The target was an arylsulfatase from Mycobacteriaceae.

Target sequence: MNVRRRSFTIAAAVTIDTPEAEGVLFAQGGVAGGHSLFLKDGRLHYVYNWLGERIQTISAPEPVATGTHVLTAEFRKTADDPDTFSALGTLTLYIDTEAVGDAQIATQPGTFSLTGDGLCVGRDSGSAVADYPAPFPFVGGTIDRVIVDVSGDHYVDHEKQVLAYIARD

Starting nanobody, numbered sequentially along the chain: QVQLAETGGGLVQPGGARTLSCAASESLTSFAIVGWYRQAPGKPRELVAEIFAPGIKDYGDSLKGRFTISRDNAANTVNLQMNNLAPEDTALYYCNAQLYGGPPPQHYWGQGTQVTVSS

The two are predicted to dock like this:
Amino acid sequence: MNVRRRSFTIAAAVTIDTPEAEGVLFAQGGVAGGHSLFLKDGRLHYVYNWLGERIQTISAPEPVATGTHVLTAEFRKTADDPDTFSALGTLTLYIDTEAVGDAQIATQPGTFSLTGDGLCVGRDSGSAVADYPAPFPFVGGTIDRVIVDVSGDHYVDHEKQVLAYIARD
Amino acid sequence: QVQLAETGGGLVQPGGARTLSCAASESLTSFAIVGWYRQAPGKPRELVAEIFAPGIKDYGDSLKGRFTISRDNAANTVNLQMNNLAPEDTALYYCNAQLYGGPPPQHYWGQGTQVTVSS
């Protein structure tokens, strides 16, 4: 999945069984560049790790309630930065239909680190993308599915490449 | 008490196009997922297309490229553009809205609109 320099959206349909639910919903890449959507300390977080040099974190200010949720990170590209070959834009977190946090971020021009095997669901295989104890598996709930949409290239794998999709509640 | 009303069905020739529309009695932006399902005679109801908040879309197998879902917030409708229709697309098409937040998600359904592709 190539999200570099493009608008993208990551949505995870989940069931949260306990307020202590935590772990990775989606991760791609590793310590030298990547991104991750995860729950930690009851809160939804997104990290874009720009080449291992700049950790860009967006966090929801309130815990995610128990029950069923669609948890979303949306990057809307607004510009290119020709000096770093980055896309600039707004990263917005959603819980269901409510925007719960946003920030400006830059996305990197190169491929993510080889320490990650590309897209992972429900854990961060290899080196950690963000400040959590990898693999940081999702516990205290279930992931029904994860959908990734890249601008002009909608990609959904219901059965073949999204590991947590097979873990139906 | 959400009410969903489908329009736009009818008879269409093979290779033709049709746009279905679903109007809702409450704001569709209140639902985490809205979309379209269909049911042909003797077959189970199947996903055609759905939109997740804030706009990510998912399609039934083999329908992407021929079918396009969109949401019009000003009109409070969710629409399905269907192109290159074939007899196997003949079905009753249902609007669906899904409310998340509690276990399990609540589904609301319209009464359906028939699309018939003549052979």

All structures and binding outcomes described here were predicted by computation, and none was measured.

## Variant 1: E50Q/I56R

Both mutations lay in the binder's CDR2, where Glu50 formed a salt bridge with the target's Arg145 and Ile56 rested against Thr9, Ile147, Val148 and Asp149. Predicted affinity decreased sharply from that of the starting design. The variant could not be placed reliably on the target. Losing the charge pair or adding a long, cationic side chain could each have been responsible.

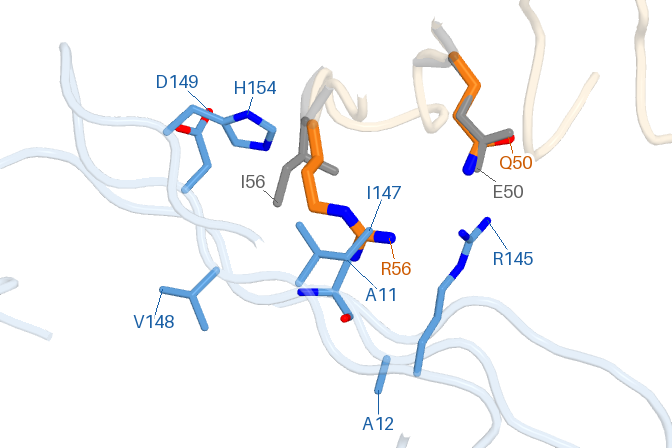
E50Q/I56R laid onto the earlier design's pose near Arg145, Ile147 and Asp149, with old side chains gray, new ones orange and target residues blue. Throughout, dashed lines are the polar contacts of just the one model drawn; the discussion ignores those that don't recur across predictions.

## Variant 2: I56P

Proline alone replaced Ile56, beside the target's Thr9 and Ile147 to Asp149. Predicted affinity was essentially unchanged, and the starting design remained the running best. Pro56 kept only Thr9, but the binder's Phe52 reached Ala11 and its Lys57 formed a backbone hydrogen bond to Asp149, perhaps offsetting the loss.

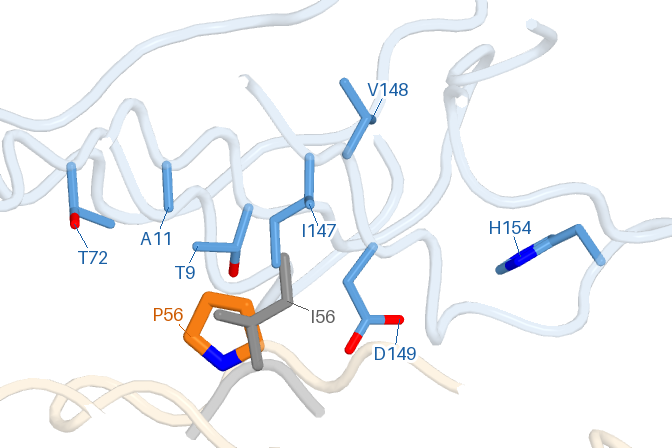
I56P with the target's Thr9, Ala11, Ile147 and Asp149.

## Variant 3: P105L

Pro105, in CDR3, lay against the target's Thr68. Leucine here produced a large predicted loss, and no dependable binding mode emerged. Proline restricts the backbone, so it may have held the loop in a shape suited to Thr68.

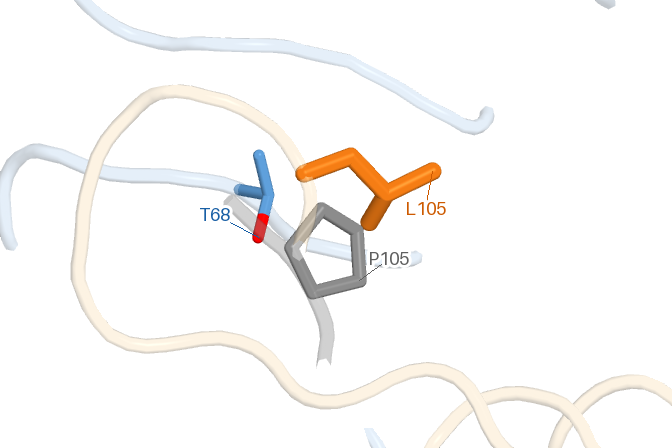
P105L beside the target's Thr68.

## Variant 4: Y100N

The CDR3 residue Tyr100 covered the target's Thr68, His69 and Val70. With asparagine in its place, the nanobody was less likely to bind, by the model. Its position on the target became uncertain, plausibly because a short amide could not replace a broad ring over this strand.

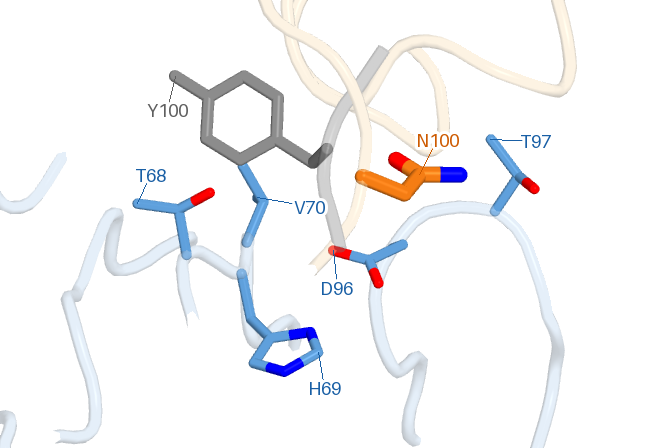
Y100N with the target's Thr68, His69 and Val70.

## Variant 5: F31I

Phe31, in CDR1, only grazed the target's Thr97. The isoleucine variant was inferior by the score and had no well-defined placement. So slight a contact did not explain the result, although the ring may have supported the binder's own loops.

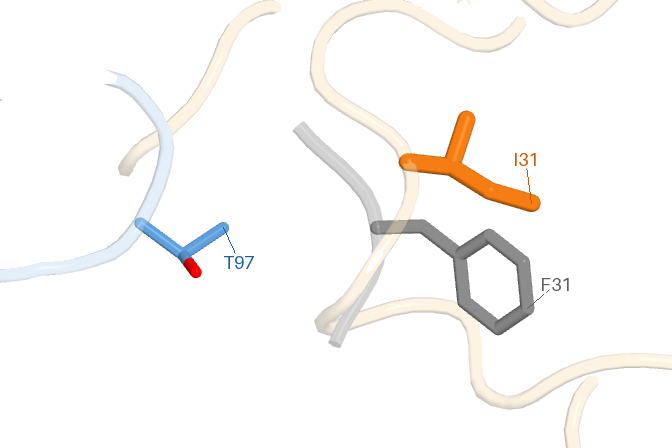
F31I near the target's Thr97.

## Variant 6: P54A

Pro54, in CDR2, contacted the target's Thr72, Glu74 and Tyr94. Alanine brought a predicted gain, and this variant became the running best. Ala54 retained only Tyr94, while the binder's Phe52 gained Ala11. A smaller, less constrained residue may have let the loop settle more favorably on the target's strands.

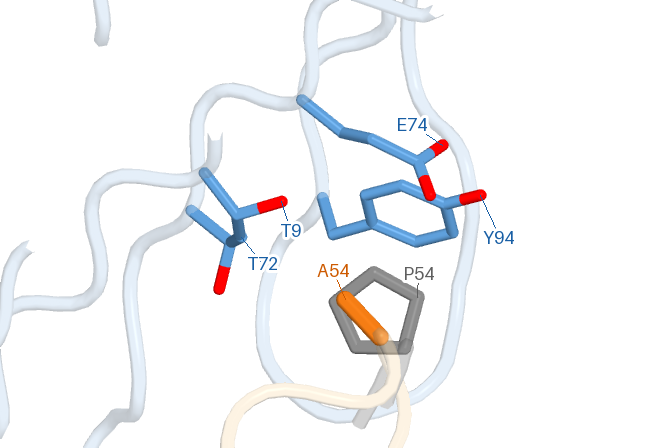
P54A with the target's Thr72, Glu74 and Tyr94.

## Variant 7: G101Y

Gly101 tied CDR3 to the target's Thr68 through backbone hydrogen bonding. Tyrosine was expected to reduce affinity greatly relative to the P54A design. The complex could not be modelled with confidence. Glycine permits close approach and unusual backbone angles, either of which a bulky side chain might have prevented.

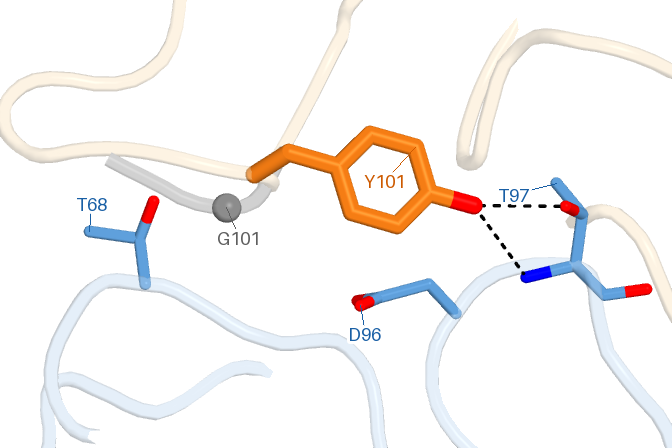
G101Y with the target's Thr68, Asp96 and Thr97.

## Variant 8: A54N/Y100S

This pair altered Ala54, next to the target's Tyr94, and Tyr100, over Thr68 to Val70. The variant was far inferior by the score, with no reliable bound arrangement. Losing the Tyr100 ring was a likely contributor, given Y100N, but the effect of Asn54 could not be separated.

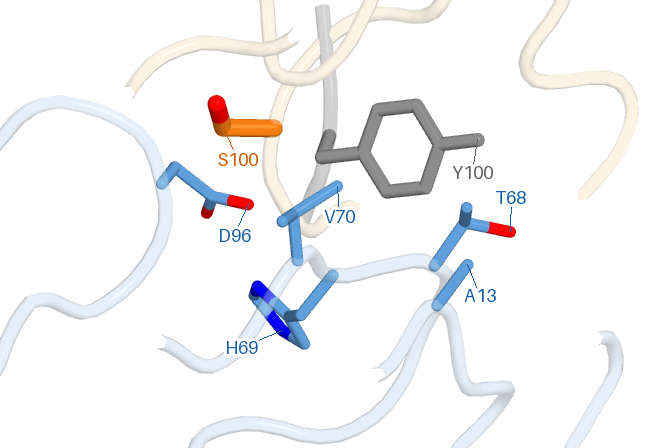
The Y100S mutation with the target's Ala13, Thr68, His69 and Val70.

## Variant 9: D58Y

In the running best, Asp58 of CDR2 lay against the target's Ile147, without the salt bridge to Arg145 seen in the starting design. Tyrosine left predicted affinity about level and was not carried forward. Tyr58 merely brushed Arg145, suggesting that the acid was dispensable and that a ring found little to cover.

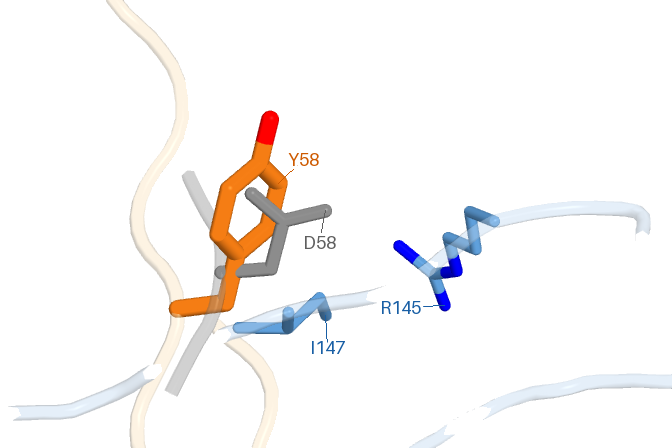
D58Y with the target's Arg145 and Ile147.

## Variant 10: I56V

Ile56 now touched the target's Thr9, Ala11, Ile147 and Asp149. Shortening it to valine made little difference to the score, and isoleucine stayed. Val56 kept all these partners except Ala11, so a compact hydrophobic group appeared sufficient.

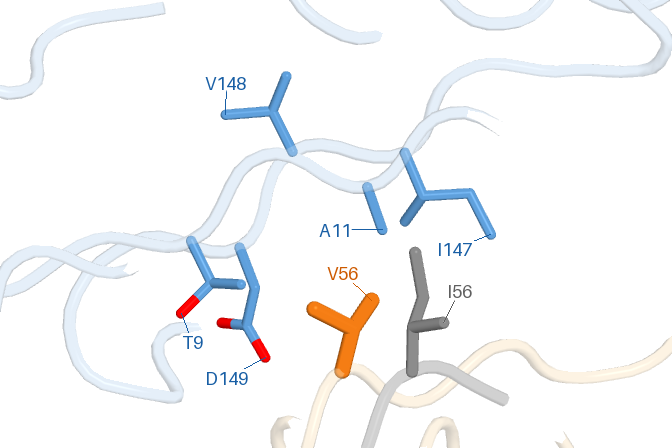
I56V with the target's Thr9, Ala11, Ile147 and Asp149.

## Variant 11: K57Y

Lys57, in CDR2, made only marginal contact with the target's Ile147. Predicted affinity decreased steeply with tyrosine. Tyr57 skimmed Ile147, Asp149 and His154 without settling against any of them, and these light contacts did not account for the size of the loss.

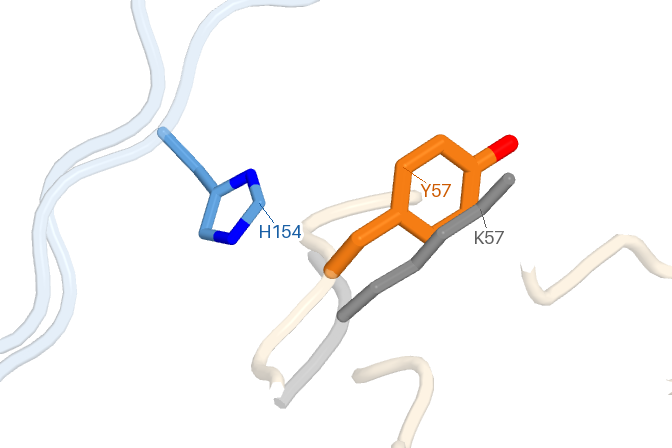
K57Y near the target's His154.

## Variant 12: I56L/P105L

Leucine replaced both Ile56, on the target's patch around Thr9 and Ile147, and Pro105, against Thr68. By the model, this variant was much less likely to bind, and its placement was unresolved. P105L had already caused a large predicted loss alone, so little could be inferred about Leu56.

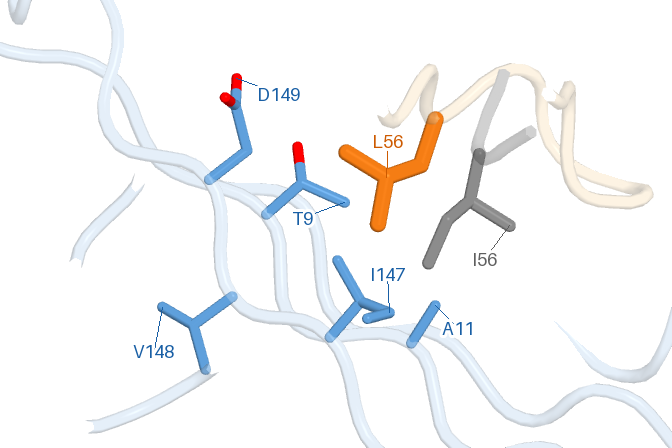
The I56L mutation with the target's Thr9, Ala11, Ile147 and Asp149.

## Variant 13: F52W

Phe52, in CDR2, spanned the target's Ala11, Val70 and Ile147. Tryptophan was expected to enhance affinity and joined Ala54 in the running best. Trp52 kept those contacts and extended to Ala13 and Arg145. The target's small alanines probably left room for the larger ring to cover more nonpolar surface.

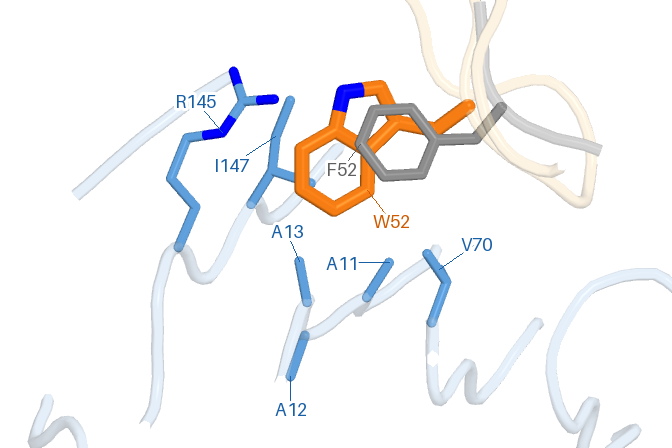
F52W with the target's Ala11, Ala13, Val70, Arg145 and Ile147.

## Variant 14: I56Y

With Trp52 present, Ile56 contacted the target's Thr9, Ile147 and Asp149. Tyrosine here gave a large predicted loss. Tyr56 exchanged Thr9 for His154, and the binder's Ile33 and Trp52 lost Val70 and Ala13, respectively. The salt bridge from Asp58 to Arg145, present again in the running best, also disappeared. The ring seemed too large for a site that accepted valine and proline, and may have displaced its neighbors.

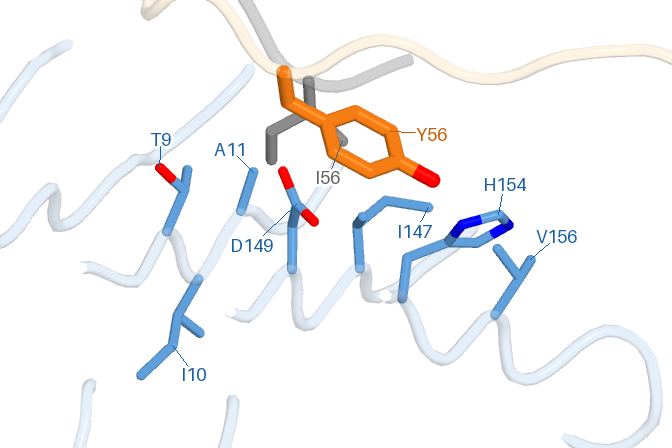
I56Y with the target's Thr9, Ile147, Asp149 and His154.

## Variant 15: P105Y

Pro105, still against the target's Thr68, was changed to tyrosine. The variant was markedly inferior by the score and yielded no trustworthy complex. As with leucine, the likely cause was lost backbone restraint or excess bulk.

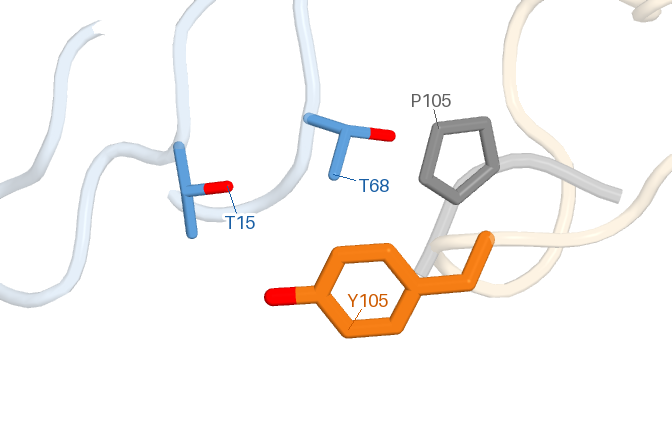
P105Y laid onto the earlier design's pose, with the target's Thr15 and Thr68.

## Variant 16: A53Y/I56P

In CDR2, Ala53 scarcely reached the target's Asp96, while Ile56 lay on Thr9, Ile147 and Asp149. Predicted affinity increased, and both mutations were carried forward. Tyr53 lay against Tyr94 and Thr97, Pro56 kept the partners of isoleucine, and the binder's Asp58 lost contact with Ile147. The added aromatic surface was a plausible source of the gain, since I56P had been neutral earlier, but A53Y was never tested alone.

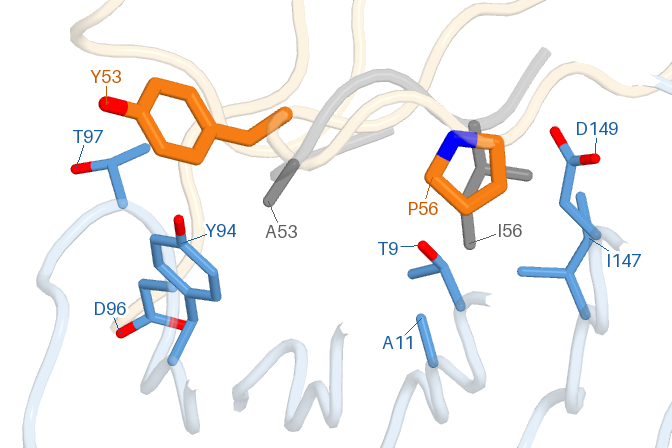
A53Y/I56P with the target's Tyr94, Thr97, Thr9, Ile147 and Asp149.

## The design and its target

The best design overall carried F52W/A53Y/P54A/I56P, all in CDR2. Its interface was modelled with confidence, and it was far more likely to bind than the starting nanobody, by the model.

Final sequence: QVQLAETGGGLVQPGGARTLSCAASESLTSFAIVGWYRQAPGKPRELVAEIWYAGPKDYGDSLKGRFTISRDNAANTVNLQMNNLAPEDTALYYCNAQLYGGPPPQHYWGQGTQVTVSS

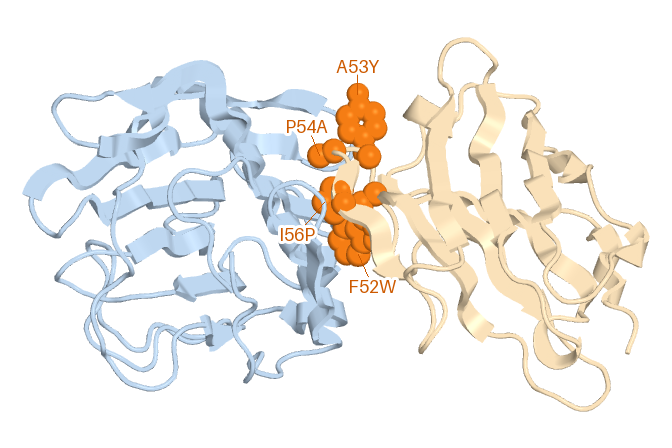
The whole final complex, with the target pale blue, the binder pale orange and the side chains that differ from the start as orange spheres.

The predictions favored a binder that covered the target's strands with aromatic side chains at specific positions. Trp52 spanned Ala11 to Ala13, Val70, Arg145 and Ile147, while Tyr100 covered Ala13 and Thr68 to Val70. Beside Tyr94, alanine was preferred to proline at binder position 54, and tyrosine was accommodated at 53. Position 56 suited a compact nonpolar residue (isoleucine, valine or proline) against Thr9, Ile147 and Asp149.

The favored designs also kept Ala32 and Ile33 on the target's Val70 and the salt bridge from Glu50 to Arg145, although none of these was tested alone. At the target's Thr68, they relied on backbone hydrogen bonds from Gly101 and Gly102, with Pro105 alongside.

The predictions argued against tyrosine at binder positions 56, 57 and 101, against larger residues in place of Pro105, and against a small polar residue in place of Tyr100. They also favored keeping Phe31 and Lys57, despite how little these touched the target.